# A nanobody against a Rhodoferax phosphate-binding protein

Our target is the substrate-binding protein of a phosphate ABC transporter from Rhodoferax sp., or possibly one domain of it. The site we'll look at combines a hydrophobic helical surface with neighbouring loops and a bit of strand.

Here is the target: MTCMSRICIGLLTSLLALGSGHADVFVIASSDAPLQMVDIKDVQSLYMGRRRALKVGGQVQATDLPRNHPLRELFYTQLTGMSVAQVNSYWARLLFSGQSTPPITMADESNMAAYLKRTPSALGYASGPPAPSSGLKVVMVLKSASDATQGNAP

And here is the starting binder, a 119-residue nanobody: QVQLQESGGGLVQAGGSLRLSCAASGSISNLKLIGWYRQAPGKLRELVAAILSFAPDKYADSVKGRFTISRDNAKNTVYLQMNSLKAEDTAVYYCNAKLSLRNRLYDYWGQGTQVTVSS

Modelled complex:
């Protein structure tokens, strides 16, 4: 009984780890931010340089992670449906012509979180929801591709 | 403020080589692009080569395999090694740096250095 229980617990843990793999991305801001919830098209426009402001909340400073960061790849895929290579090429074209500049780059998730806490006008993202009293809030969740096909609800 | 100083231009025979240098001074935090553009007489300014913070190095198709961009962070200097030079490479070459700060693009240019390739 005891030996079989340890083996079963081990297998279940492995399956849960595989099944609970990260697919969602959390768009976050300071708890002090005037933004409460944002629309995916507004976030797309901010991160692709088509806008610098929202109707509610005013000017928004988008923040990003370094070029090779796996969360950055997931973020842009879920936000735009584009590959990271396509996103990078898009920004290179705008930058070469001087039309716009990519979001400011933070060194890692921890540095992004710290920046957001002290900058209510900034927007960023995380691999998981921030702790309730962390000074950060979720303003949108980017669902995995399979979740995105279930429609607009709830 | 950023200041850019180019050097290494001059007259060279076709098939020859030159190495351009661009020394950067001042604050370069959150640098998005540093590299080289060129402008030949009667033509528009065009990208030659760039180091990007968010993507692989970029080269114009006309220079791929012949030109190499590199950076020495200790000297705060960017180099363009130009090999197998052709008459059509004759132009003024400009160093350029683009920084992103508070949603603003800061665009800095050097004065340019002449490269002349004789046949």
């Amino acid at each position: 009984m005891t030996c079989m229980s340890r083996i079963c617990i081990g297998l279940l843990t492995s399956l849960l780890a595989l099944g609970s793999g990260h697919a969602d991305v959390f768009v976050i801001a300071s708890s002090d931010a005037p933004l409460q919830m944002v629309d995916i098209k507004d976030v797309q426009s901010l991160y692709m340089g088509r806008r610098r402001a929202l109707k509610v909340g005013g000017q928004v400073q988008a923040t990003d992670l370094p070029r090779n960061h796996p969360l950055r790849e997931l973020f842009y895929t879920q936000l735009t449906g584009m590959s990271v290579a396509q996103v990078n090429s898009y920004w290179a074209r705008l930058l070469f012509s001087g039309q716009s500049t990519p979001p400011i780059t933070m060194a890692d998730e921890s540095n992004m979180a710290a920046y957001l806490k002290r900058t209510p006008s900034a927007l960023g993202y995380a691999s998981g929801p921030p702790a309730p009293s962390s000074g950060l809030k979720v303003v949108m969740v980017l669902k995995s591709a399979s979740d995105a096909t279930q429609g607009n609800a709830p | 403020q950023v200041q850019l100083q180019e050097s290494g231009g001059g007259l060279v025979q076709a098939g020859g080589s030159l190495r351009l240098s661009c020394a950067a001074s001042g604050s370069i935090s959150n640098l998005k692009l540093i590299g080289w553009y060129r402008q030949a007489p009667g033509k528009l300014r065009e990208l030659v080569a760039a180091i990007l913070s968010f993507a692989p190095d970029k080269y114009a198709d006309s220079v791929k395999g012949r030109f190499t961009i590199s950076r020495d962070n200790a000297k705060n200097t960017v180099y363009l090694q130009m090999n197998s030079l052709k008459a059509e490479d004759t132009a003024v070459y400009y160093c350029n740096a683009k920084l992103s700060l508070r949603n603003r693009l800061y665009d800095y240019w050097g004065q340019g250095t002449q490269v002349t390739v004789s046949s």

Numbering runs sequentially along each chain, with no antibody scheme. None of these binders has been made or tested, so every structure and binding effect is a prediction.

At the outset, the binder's F54 lies against target N88, W91, A92, L95 and P102, while binder L33, L47, A50, L52 and K58 gather around target F96. CDR1 reaches the target loop around P103, and CDR3 extends to target R52 and Q61. We compare each mutant with the baseline, the best design so far.

## CDR2 and the tip of CDR3

Once L33->W + L52->V + F54->Y + P56->A is introduced, the predicted interaction weakens sharply. The original L33, L52 and F54 all touch the target helix, so reshaping them may spoil the fit. But the mutant has no reliable placement, and we can't single out one mutation.

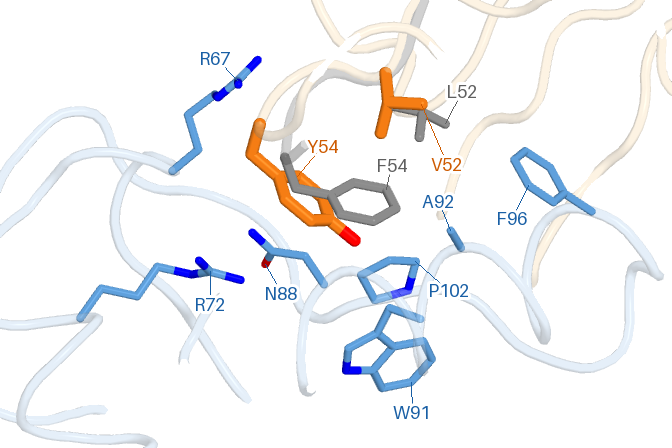
F54->Y + L52->V overlaid on the baseline pose, with old side chains gray, new ones orange, and target residues, including W91, A92 and F96, blue. Each close-up shows one of several predicted models, with close polar atoms joined by dashes; the text goes by what most predictions agree on, which may be fewer bonds.

For the N103->L variant, we'd expect binding to be much weaker than the baseline's. The binder's asparagine rests against target R52 and Q61 and hydrogen-bonds to the backbone of target V60. Leucine's side chain cannot hydrogen-bond, which may matter in this background, though we have no dependable complex to check.

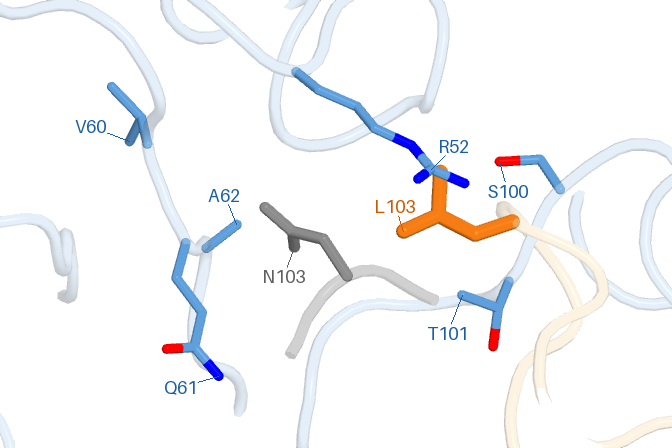
N103->L overlaid on the baseline pose, near target R52, V60 and Q61.

Relative to the baseline, S53->I makes the nanobody a far poorer predicted binder. This CDR2 serine only grazes target R67, and the mutant's position is uncertain, so the contacts don't explain the drop.

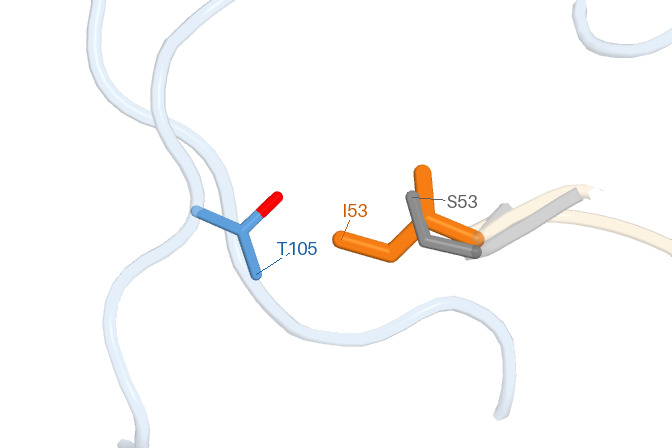
S53->I overlaid on the baseline pose, beside target T105.

Probably, P56->Y leaves the modelled binder holding the target much less tightly. The proline merely brushes target R67. Its rigid ring may help shape CDR2, but no convincing complex emerges to support that idea.

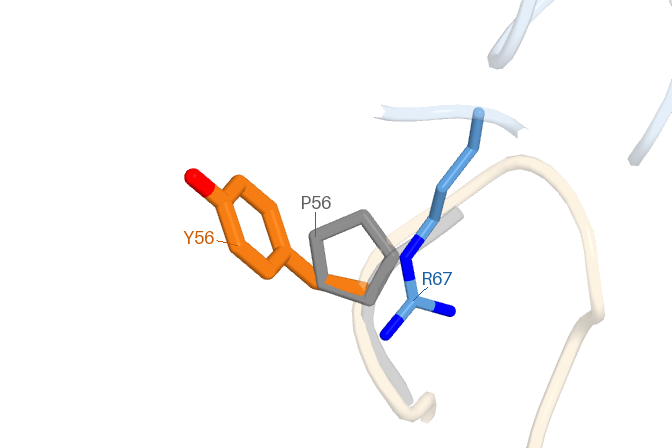
P56->Y beside target R67.

## Along the target's loops

Once K32->Q + S53->I + S100->G + N103->L is introduced, the predicted interaction strengthens, and this becomes our baseline. In CDR1, Q32 keeps lysine's hydrogen bond to the backbone of target P103 and trades the one to target T105 for one to the P102 backbone. Binder I53 now leans on T105, while G100 gives up serine's bonds to target T101 and P102. Binder L103 keeps its backbone bond to target R52 and lies across R52, Q59, V60 and Q61.

Notice that S53->I and N103->L each fare badly alone. Their effects evidently depend on context, and no single mutation earns the credit.

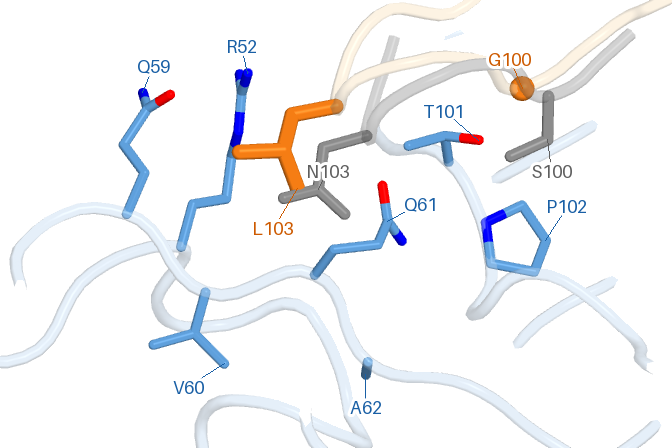
N103->L + S100->G among target R52, Q59, Q61, T101 and P102.

## Around the target helix

For the K98->L variant, we'd expect far weaker binding than the new baseline's. This CDR3 lysine touches target L95, so leucine might seem a natural partner, yet the mutant finds no clear binding position. Perhaps lysine's reach or charge matters.

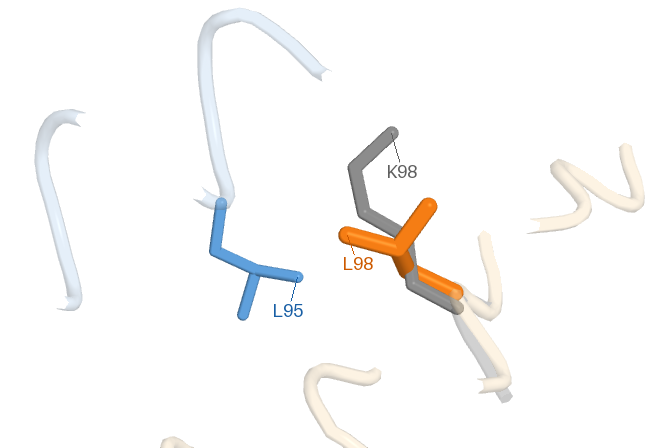
K98->L overlaid on the baseline pose, beside target L95.

Relative to the baseline, K58->D gives a poorer predicted binder. Aspartate still meets target F96, as lysine does, but binder F54 loses its packing against target N88, and binder L105 against target T101. Reversing this CDR2 charge may shift how the nanobody sits.

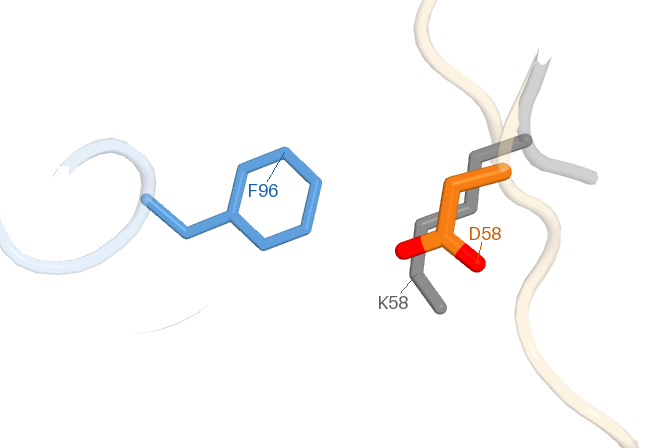
K58->D beside target F96.

Probably, A55->Y loosens the binder's predicted grip. Tyrosine retains alanine's backbone bond to target R67 and contact with N88, and also reaches target W91, A92, L95 and P102. Binder Y37 and L52 gain contacts too, but binder Q32, I53 and F54 lose packing against target P102, T105 and N88, respectively. The large ring may be displacing useful neighbours.

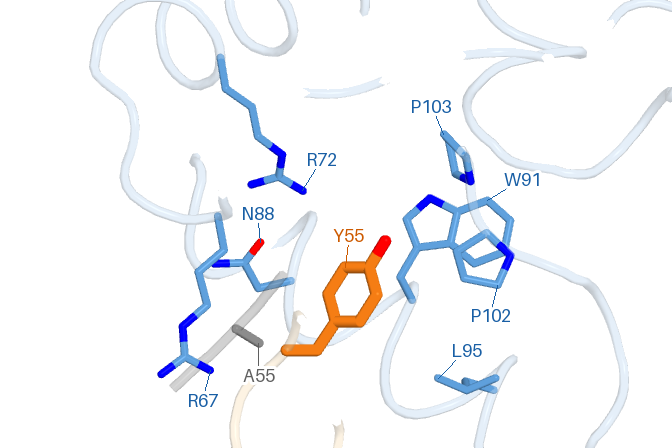
A55->Y among target R67, N88, W91, L95 and P102.

Once A55->V + D57->Q + K98->H + G100->I is introduced, the computed interaction weakens greatly. Binder positions 55 and 57 lie by target R67, 98 by target L95, and 100 by target T101. With both CDR2 and CDR3 altered and no trustworthy complex, the cause stays open.

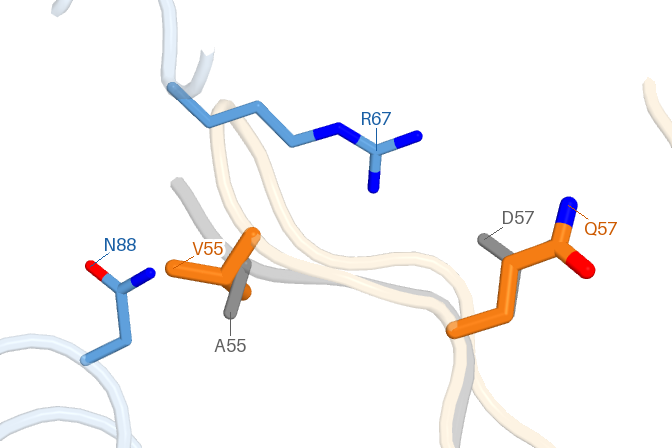
A55->V + D57->Q overlaid on the baseline pose, near target R67 and N88.

For the L33->G variant, we'd expect stronger binding, so we carry it forward. Removing this CDR1 side chain sacrifices its contacts with target L95 and F96, while binder K98 now reaches F96. Binder F54 and L105 also lose packing against target N88 and G98, respectively. The extra room or flexibility may let the helix settle more comfortably.

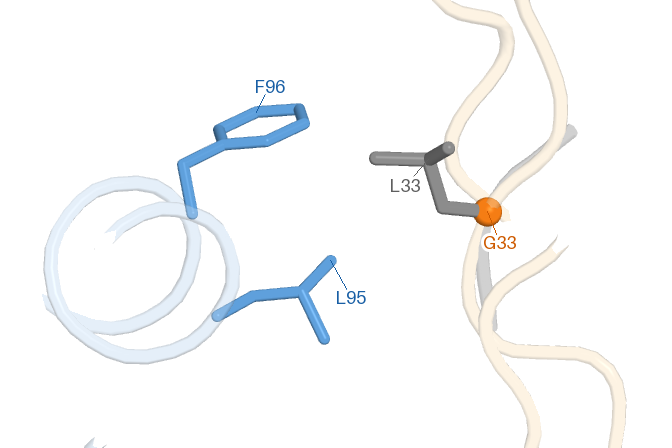
L33->G beside target L95 and F96.

## Across the three CDRs

Relative to this baseline, Q32->A + L52->F + L103->F + R104->W makes a much poorer predicted binder. Alanine cannot reproduce glutamine's bonds to the target backbone at P102 and P103, and bulky rings replace side chains near target F96 and R52. Either could hurt, but the mutant can't be placed with confidence.

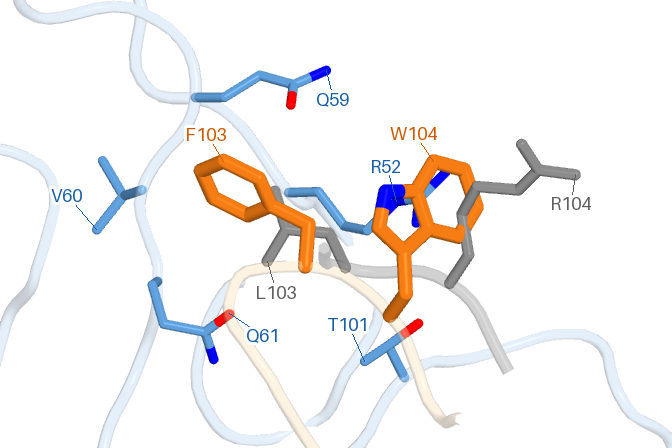
L103->F + R104->W near target R52, Q59, Q61 and T101.

Probably, N30->D + L52->N + F54->L + R104->A leaves the modelled binder far more loosely attached. In the baseline, these positions meet target I104, F96, W91 and, faintly, R52, respectively. A polar residue at binder 52 and the missing ring at 54 plausibly suit the hydrophobic helix less well, although no settled structure shows it.

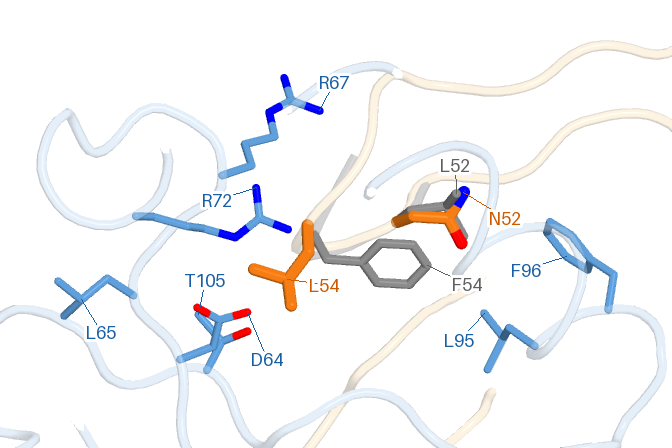
F54->L + L52->N overlaid on the baseline pose, with target R67, L95 and F96.

## CDR3 and the loop at target T101

Once G100->A is introduced, the predicted interaction weakens steeply. The binder's glycine hardly meets target T101, yet adding a methyl group leaves no well-defined complex. The contacts offer no explanation.

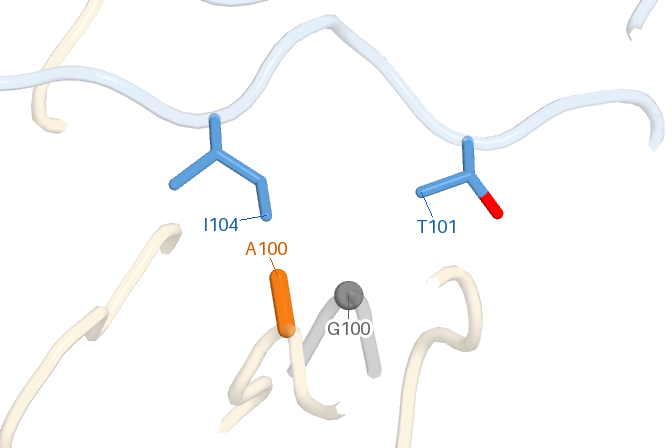
G100->A near target T101 and I104.

For Q32->R + L52->F + G100->P + L103->K, we'd expect binding far below the baseline's. Lysine would bring positive charge toward target R52, proline would constrain CDR3, and larger side chains would face target P102 and F96. These remain guesses, since the mutant's placement is unresolved.

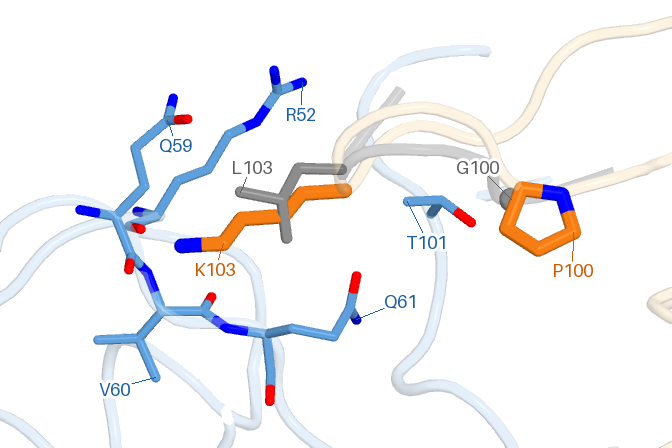
L103->K + G100->P overlaid on the baseline pose, near target R52, Q61 and T101.

Relative to the baseline, Q32->S + G33->L + G100->S + L103->N makes a far poorer predicted binder. Three starting residues return: binder L33 touches target L95 and F96, S100 bonds to the backbone of target P102, and N103 to that of target V60. But the short S32 lacks glutamine's hydrogen bonds, and binder N30, K98 and L105 lose packing against target I104, F96 and T101, respectively. Hydrogen bonds gained elsewhere apparently don't compensate.

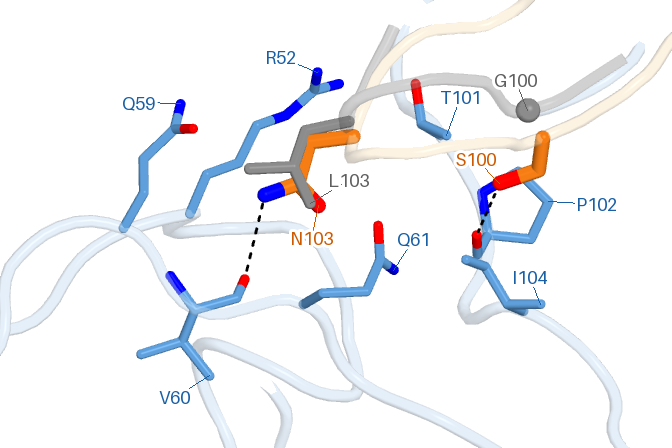
L103->N + G100->S among target R52, V60, Q61, T101 and P102.

Probably, L99->I + G100->T tightens predicted binding, and the pair joins the baseline. Binder T100 hydrogen-bonds to target T101 and nestles against T101 and I104, although binder L103 loses its packing against target R52. Threonine's hydroxyl and methyl seem suited to this partly polar, partly hydrophobic spot. Neither residue at binder 99 steadily touches the target, but isoleucine could shape the loop, so the credit stays shared.

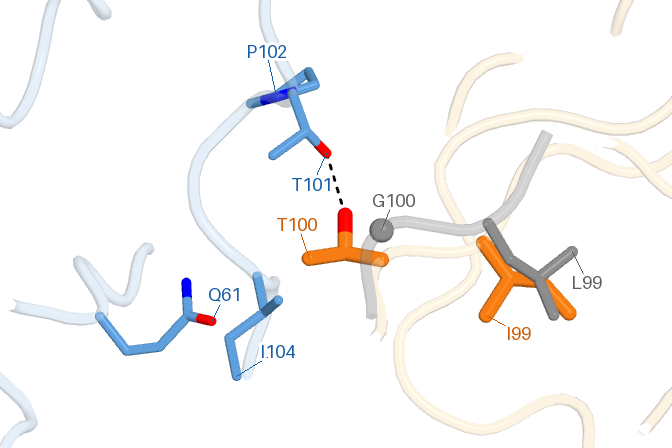
G100->T + L99->I near target T101, P102 and I104.

## CDR2 against the helix

Once F54->N is introduced, the predicted interaction weakens drastically, with no credible bound arrangement. The binder's phenylalanine covers target W91, A92, L95 and P102, and a small polar amide is presumably a poor substitute on that hydrophobic patch.

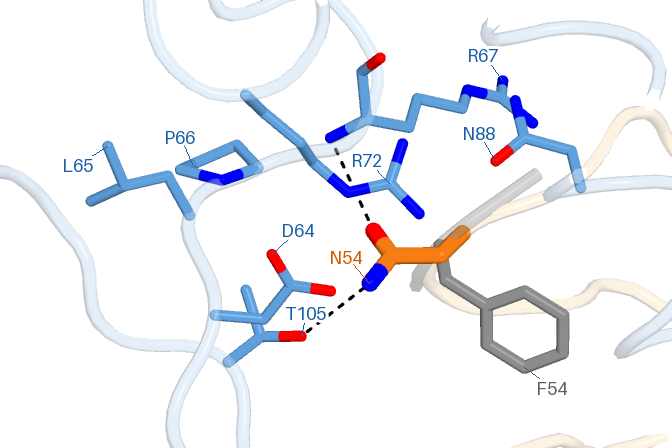
F54->N with target R67, R72, N88 and T105.

## What this surface wants

The best design carries K32->Q + L33->G + S53->I + L99->I + S100->T + N103->L. It is predicted to bind far better than the start, with a confidently modelled interface.

Its sequence is: QVQLQESGGGLVQAGGSLRLSCAASGSISNLQGIGWYRQAPGKLRELVAAILIFAPDKYADSVKGRFTISRDNAKNTVYLQMNSLKAEDTAVYYCNAKITLRLRLYDYWGQGTQVTVSS

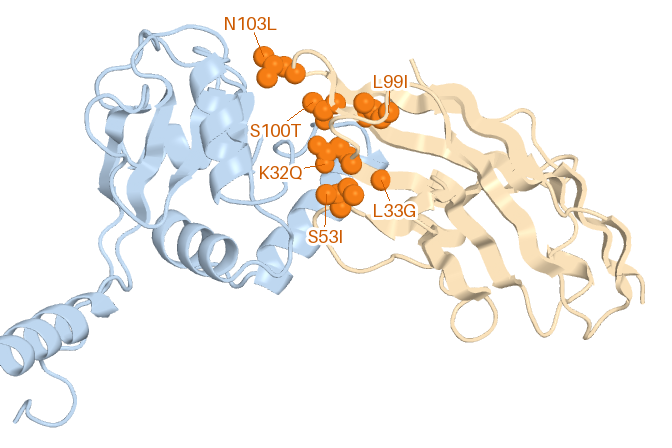
The final complex, with the target pale blue, the binder pale orange, and side chains that differ from the start as orange spheres.

So what do the predictions favor? At the target helix, they favor hydrophobic cover: an aromatic binder F54 against target W91 and L95, and binder L47, A50 and L52 around target F96. They also favor long lysines at binder 58 and 98, a small alanine at 55 and glycine at 33.

Along the target's loops, they favor a combination: binder Q32 bonding to the target backbone, I53 against target T105, T100 bonding to target T101 with I99 alongside, and L103 against target Q59 and Q61. Binder N30 and L105 add packing. Binder R104 ends up near the like-charged target R52, a possible liability, though it is never mutated alone.

The predictions discourage a small polar residue at binder 54, tyrosine at 55 or 56, aspartate at 58, leucine at 98 and alanine at 100. They also caution against judging a mutation outside its context, since I53 and L103 each lower predicted binding when introduced alone, yet both belong to the best design.